Client: My target is a VapC family toxin from a type II toxin-antitoxin system in Catalimonadaceae: MIDSNIVIYGSQAGYQYLRDYLGKQNIAISKVTLIEVLGYHLLKENEKIRLGQILSTCHQFTIDDVIIQKSIDLKQQKKMSLGDAIIAATALHYQRLLVTANTSDFSWISDLQIHNPIH

The starting design is a 74-residue minibinder: NEEEEEEERKRRLREELEELFLELSQVFAEAGDSRLMWAFSSAYDEVVEESPDEEEARRRLRRAYERLLERLRQ

Here is the predicted structure of the unmutated complex.
Amino acid sequence: MIDSNIVIYGSQAGYQYLRDYLGKQNIAISKVTLIEVLGYHLLKENEKIRLGQILSTCHQFTIDDVIIQKSIDLKQQKKMSLGDAIIAATALHYQRLLVTANTSDFSWISDLQIHNPIH
Amino acid sequence: NEEEEEEERKRRLREELEELFLELSQVFAEAGDSRLMWAFSSAYDEVVEESPDEEEARRRLRRAYERLLERLRQ
Repeated sequence: MIDSNIVIYGSQAGYQYLRDYLGKQNIAISKVTLIEVLGYHLLKENEKIRLGQILSTCHQFTIDDVIIQKSIDLKQQKKMSLGDAIIAATALHYQRLLVTANTSDFSWISDLQIHNPIH
Repeated sequence: NEEEEEEERKRRLREELEELFLELSQVFAEAGDSRLMWAFSSAYDEVVEESPDEEEARRRLRRAYERLLERLRQ
């Protein structure tokens, strides 16, 4: 499972090694990632189309009541953003490796498996 | 200098090729194949990096597309 920064980096020049890593596996996202990536007000039209194409090929986890409850529990334990809470809760619930460049935001969560693919 | 010329060449190629890339990549988006989508995006960046001009870049991008399309059919 990837976060929004990994989607953005994977769409950028100079991150071919990251695209090669992502291309070896099935990719999942939370639906919150759609908001975080496609909701950026400075996106150019072609960037929005490209990112939309990428995101449409990913498996997309919904934010249901189970994910909401897990997100609440996480936010009560430590200060974290709404997006990070939903992403971590989703990865925990579906037992997915969380692939992120920002491991320090998630490393306190003992049952969460984390990998940073950024060199 | 050479670095500035290289970056300008890449910028022009990306501007010229972006519409073609988006048209071809839509096939992989509709197939829902994330592995091929990432592979085609990687091939696009490689074409921009390595091609000397637009004509060669378009030819290489279509070849990369055809190779990946074969994998989709298997």

How does it sit?

Consultant: Every structure and outcome we discuss is computed, not measured. Two binder helices lie against a mostly helical patch of the target. The first, including E18, L22 and Q26, runs along target N46, I49, R50 and Q53. On the second, M37 and W38 meet target I54, while S42 and D45 reach the area around target R19.

Client: What happens with D33R, M37A and Y44A together?

Consultant: Binder M37 rests against target Q53, I54 and T57, while loop residue D33 grazes T57 and Y44 grazes R50. This design is a much poorer predicted binder than the start, with no reliable placement on the target. Losing methionine's nonpolar bulk may matter, but the three mutations cannot be separated.

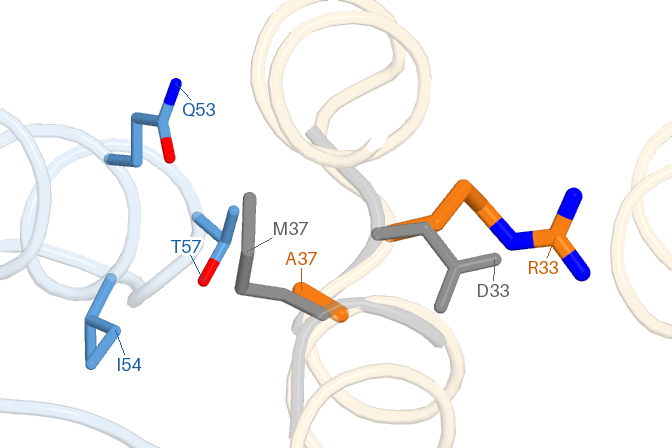
M37A and D33R near target Q53, I54 and T57, with old side chains gray, new ones orange and target residues blue. These views use one predicted model apiece and draw its polar contacts as dashes; a bond that most other predictions lack is treated as absent in the text.

Client: What about L22S?

Consultant: The binder's L22 nestles against target N46, I49 and R50, with a backbone hydrogen bond to Q53. Serine makes it a far poorer predicted binder. The hydrogen bond survives but the packing disappears, suggesting that this spot needs a sizable nonpolar side chain.

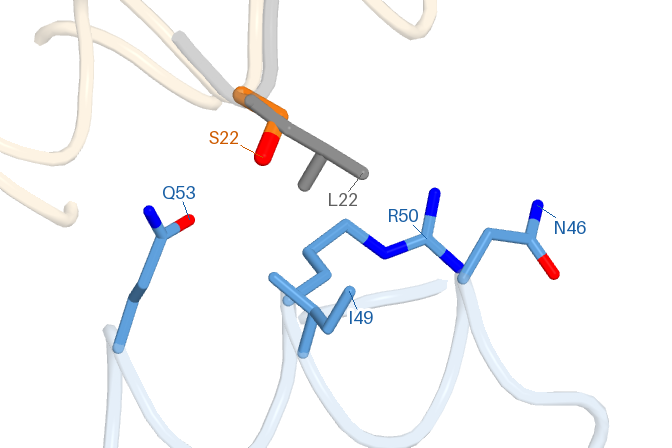
L22S with target N46, I49, R50 and Q53.

Client: And A29L?

Consultant: A29, on the first helix, sits against target Q53. The result is a much poorer predicted binder, and its position on the target becomes uncertain. Leucine is probably too large for the gap.

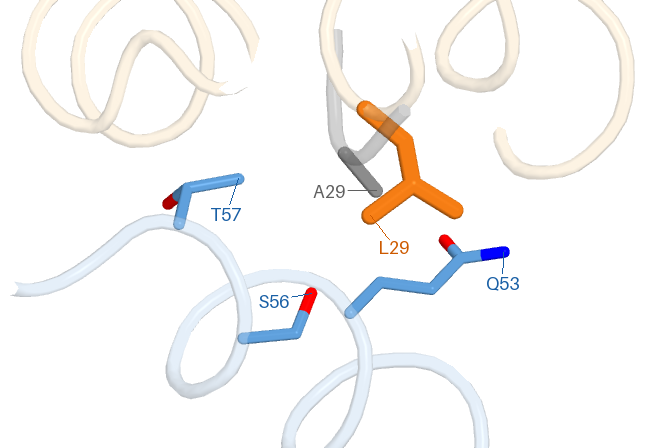
A29L beside target Q53, S56 and T57.

Client: How does W38I fare?

Consultant: Binder W38 spans target G10, R19, L22, G23 and I54. With isoleucine, the design is a far poorer predicted binder. It keeps R19, L22 and G23 but misses G10 and I54, and binder S42 loses its hydrogen bond to target D20. Isoleucine branches right beside the backbone, which may fit awkwardly in this helix.

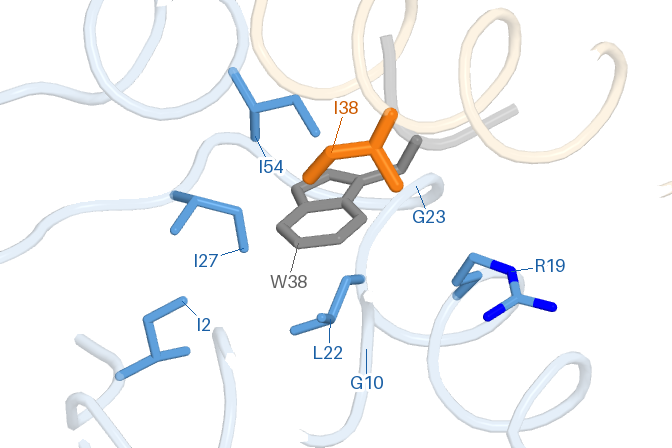
W38I among target G10, R19, L22, G23 and I54.

Client: And W38L?

Consultant: It replaces the same broad tryptophan, and this design is a better predicted binder than the start, making it the best design so far. Leucine touches only target R19 and L22, while binder S42 gains a hydrogen bond to R19 and D45 meets target A13. Leucine and isoleucine are equal in size, so shape is the likely difference: leucine branches farther out and suits helices better.

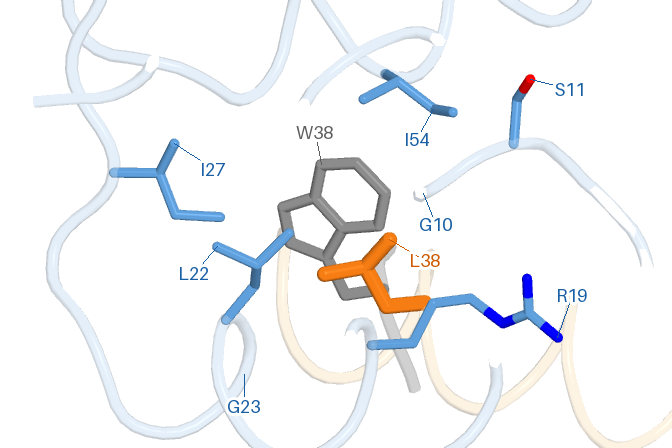
W38L among target G10, R19, L22, G23 and I54.

Client: With L38 carried forward, what do E18T, F21H and L22H do?

Consultant: Binder E18 touches target N46, F21 brushes R50, and L22 lies against N46, I49 and R50. The combination is a much poorer predicted binder than the best design so far, and no dependable binding arrangement emerges. A polar residue at 22 is a plausible cause, given L22S, though the other mutations may contribute.

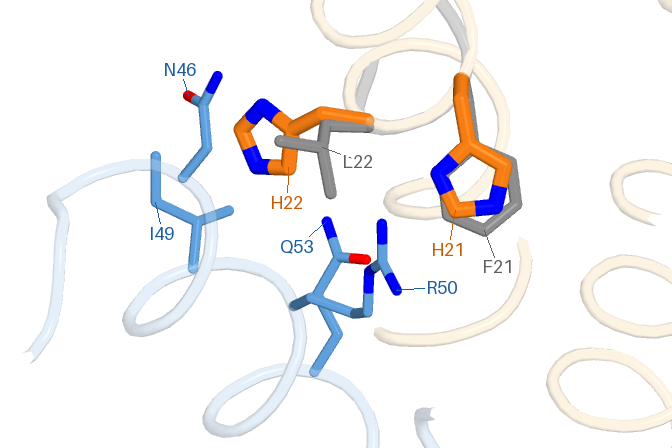
L22H and F21H overlaid on the earlier design's pose, near target N46, I49, R50 and Q53.

Client: What about Q26D?

Consultant: The binder's Q26 hydrogen-bonds to target Q53. Aspartate leaves the design a far poorer predicted binder. It only skims Q53 and the bond is gone, probably because it is shorter and lacks glutamine's hydrogen-bond donor.

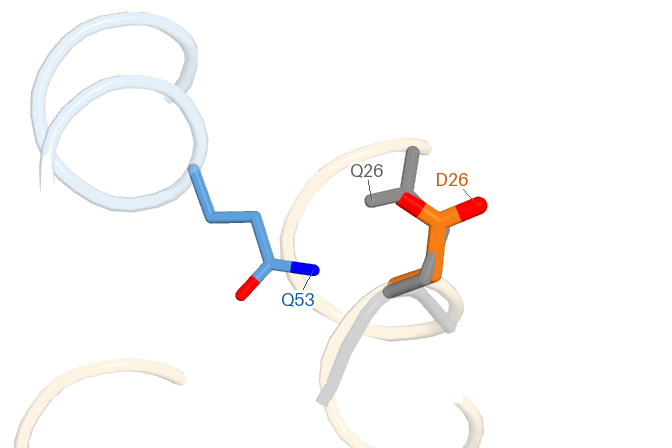
Q26D next to target Q53.

Client: What does S42N do?

Consultant: S42, on the second helix, touches target Q16 and hydrogen-bonds to R19. This one is a better predicted binder and becomes the best design so far. Asparagine hydrogen-bonds to R19, D20 and the backbone of Q16. Its amide reaches farther than serine's hydroxyl and can both donate and accept, which appears to suit this polar patch.

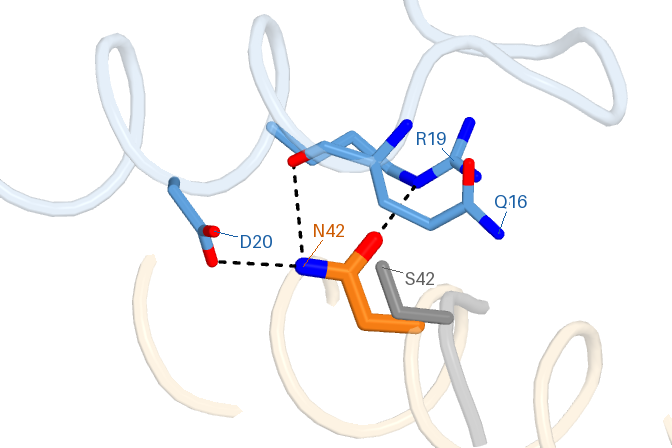
S42N with target Q16, R19 and D20.

Client: Keeping L38 and N42, what about N1S?

Consultant: N1, at the binder's tip, has no lasting contact with the target. The design is about equally good as a predicted binder, so the mutation is not kept. Serine makes no steady contact either, which likely explains the indifference.

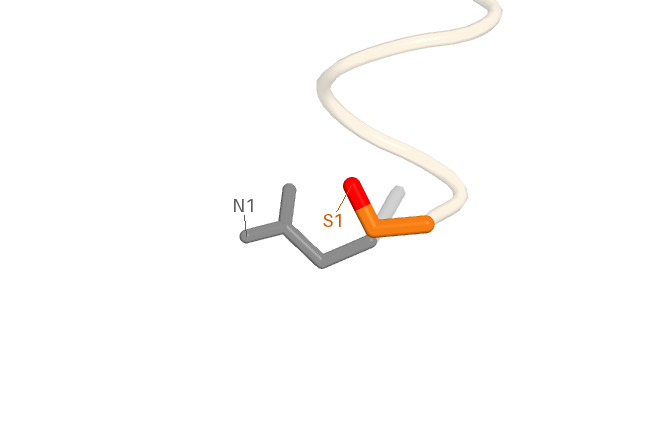
N1S, with no target residue close enough to draw.

Client: How about S25A, S34A and S41L together?

Consultant: Binder S25 hydrogen-bonds to target Q53, S34 lightly touches I27 and T57, and S41 meets R19. Together the mutations give a better predicted binder, and all three enter the best design so far.

A25 gives up the hydrogen bond, A34 settles against target I27 and T57, and L41 reaches R19, R50 and I54. Binder A29 and D45 gain hydrogen bonds involving backbone atoms, with target S56 and G14 respectively, while N42 loses its bond to Q16. Added nonpolar packing is a reasonable explanation, but no single mutation can take the credit.

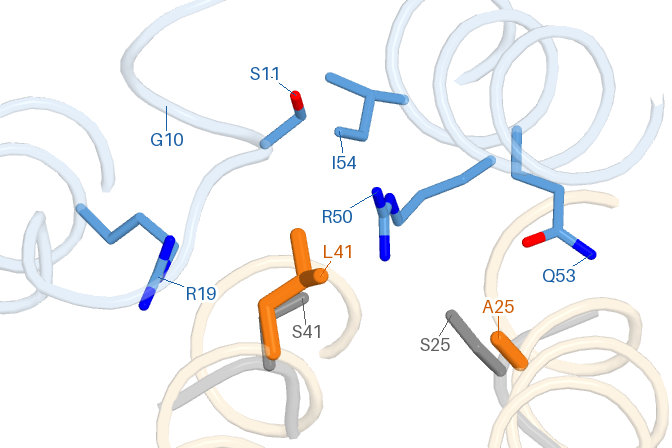
S41L and S25A near target R19, R50, Q53 and I54.

Client: On that design, what does V47A do?

Consultant: V47 is on the second helix and makes no steady target contact. As a predicted binder the design is essentially unchanged, so valine stays. Alanine also stays clear of the target, and a new hydrogen bond from binder E18 to target N46 brings no evident benefit.

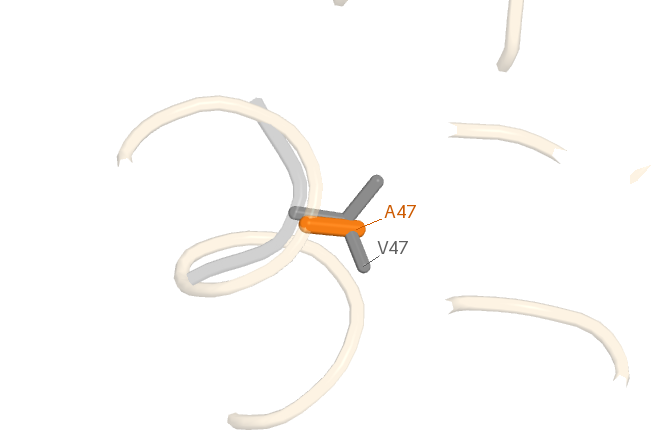
V47A, with no target residue near enough to show.

Client: And N42Y?

Consultant: Binder N42 lies against target Q16 and R19 and hydrogen-bonds to R19 and D20. Tyrosine yields a much poorer predicted binder that cannot be placed with confidence. Its ring probably overfills a site where serine fits and asparagine fits better.

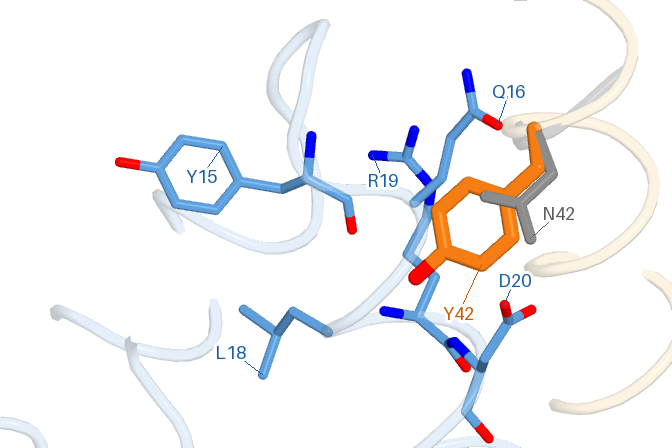
N42Y overlaid on the earlier design's pose, near target Q16, R19 and D20.

Client: What about F21R, D33N and D45Q?

Consultant: Binder F21 and D33 only graze target R50 and T57, respectively. D45 touches A13 and Q16, hydrogen-bonds to the G14 backbone and forms a salt bridge with R19. This design is a far poorer predicted binder, without a trustworthy pose. D45Q removes the charge paired with R19, and F21R puts a positive charge near R50. Either could hurt, but neither is tested alone.

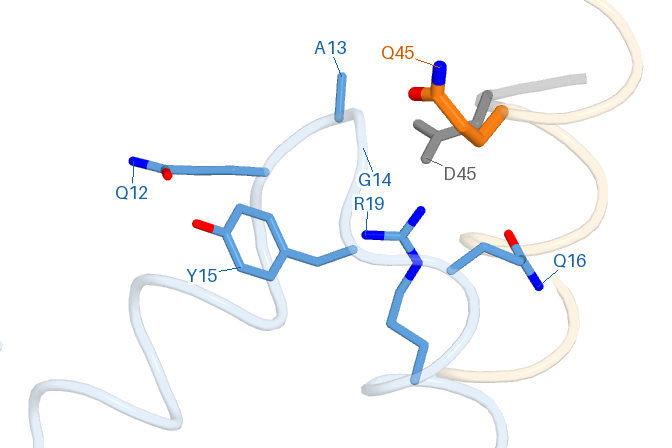
D45Q near target A13, G14, Q16 and R19.

Client: How does A29G do?

Consultant: Binder A29 now touches target Q53 and has a backbone hydrogen bond with S56. With glycine, it is a poorer predicted binder. The S56 bond remains, but the Q53 contact goes, as do binder Q26's bond to Q53 and M37's contact with I54. Considering A29L too, alanine seems the right size, and glycine may also loosen the helix.

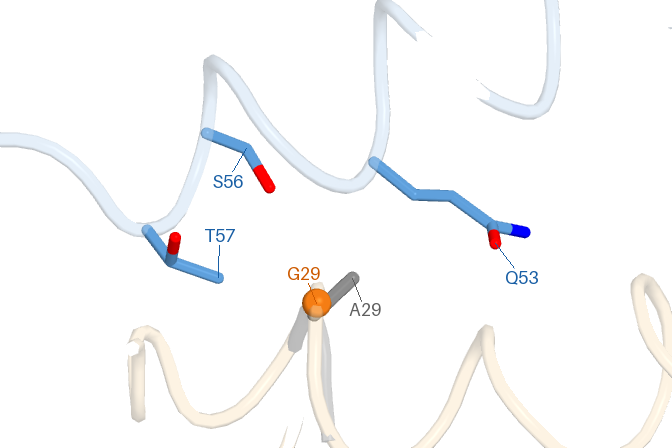
A29G beside target Q53, S56 and T57.

Client: And E18W?

Consultant: The binder's E18 touches target N46 and now forms a salt bridge with R50. The mutation produces a much poorer predicted binder. Tryptophan contacts both residues but cannot pair with the arginine's charge, and binder D45 loses its bond to target G14. Charge seems more useful than bulk here.

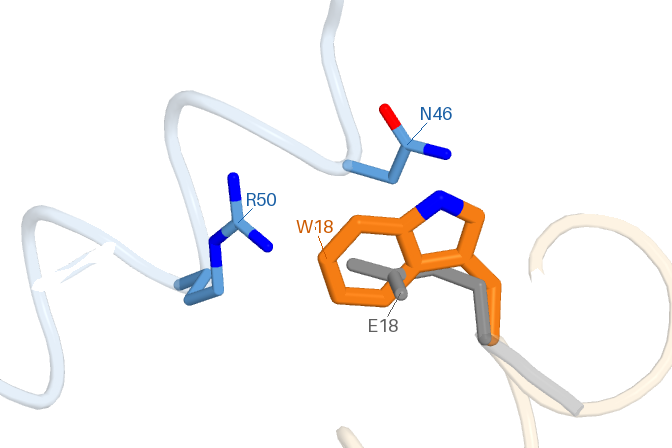
E18W with target N46 and R50.

Client: What about F21M, D33N and M37L?

Consultant: Binder F21 brushes target R50, D33 brushes T57, and M37 lies against Q53, I54 and T57. This is a comparable predicted binder, so the best design so far stands. M21 leans on R50, N33 still only grazes T57, and L37 keeps methionine's partners, although the hydrogen bonds to target S56 and G14 disappear. Leucine appears to be an adequate nonpolar substitute.

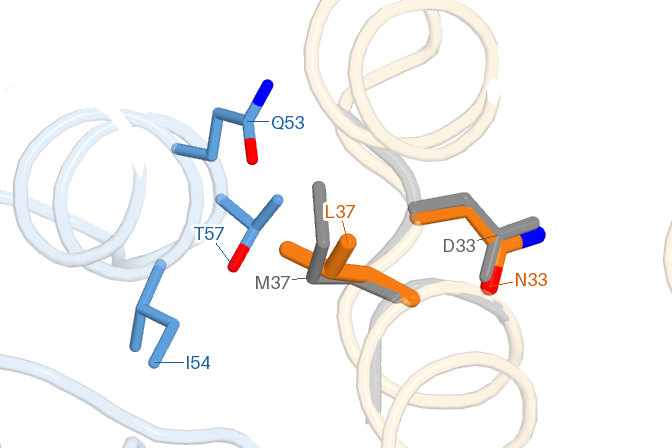
M37L and D33N near target Q53, I54 and T57.

Client: And E6A with D33N and M37L?

Consultant: Binder E6 has no steady target contact, while D33 and M37 sit as just described. The design is neither a better nor a poorer predicted binder to any clear degree, and it is not kept. A6 stays away from the target, and L37 touches Q53 and I54 but not T57. Binder L41 trades target I54 for S11, and the S56 and G14 bonds again go. Since D33N is tolerated in both combinations, F21R and D45Q look the likelier causes of the earlier loss.

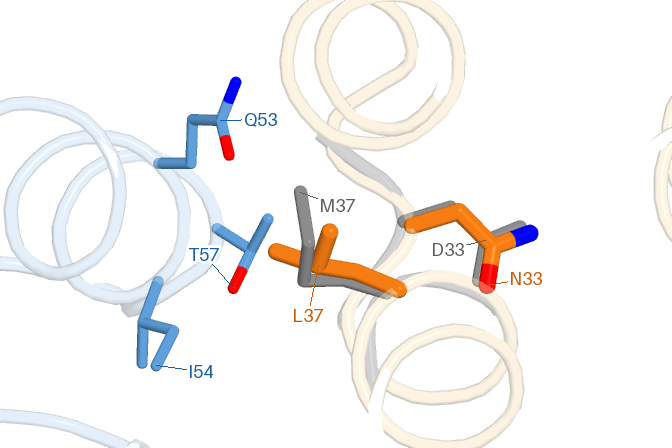
M37L and D33N beside target Q53, I54 and T57.

Client: Which design is best overall?

Consultant: The one carrying S25A, S34A, W38L, S41L and S42N. It is a far better predicted binder than the start, and its modelled interface is confident.

Its sequence is: NEEEEEEERKRRLREELEELFLELAQVFAEAGDARLMLAFLNAYDEVVEESPDEEEARRRLRRAYERLLERLRQ

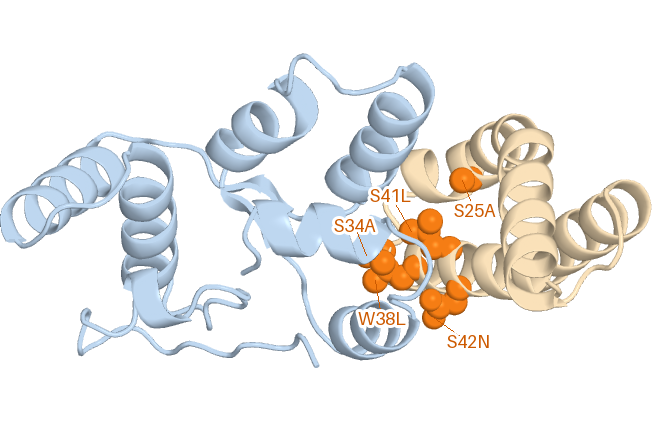
The whole final complex, with the target pale blue, the binder pale orange and side chains that differ from the start as orange spheres.

Client: So what does this target want from a binder?

Consultant: The predictions favor a nonpolar center with well-fitted polar residues around it. In the center, that means leucine at binder position 22 against target I49 and R50, leucine at 38 against target R19 and L22, and methionine or leucine at 37 against I54. Leucine at 41 and alanines at 25 and 34 are favored as a group, and alanine fits best at 29.

Around that center, the predictions favor glutamate at binder position 18 for target R50, glutamine at 26 for Q53, and asparagine at 42 for R19 and D20. Aspartate at 45 pairs with R19, though its own contribution is not isolated. Binder positions 1, 6 and 47 appear tolerant.

They disfavor serine at 22, aspartate at 26, isoleucine at 38, leucine or glycine at 29, and large aromatic rings at 18 and 42.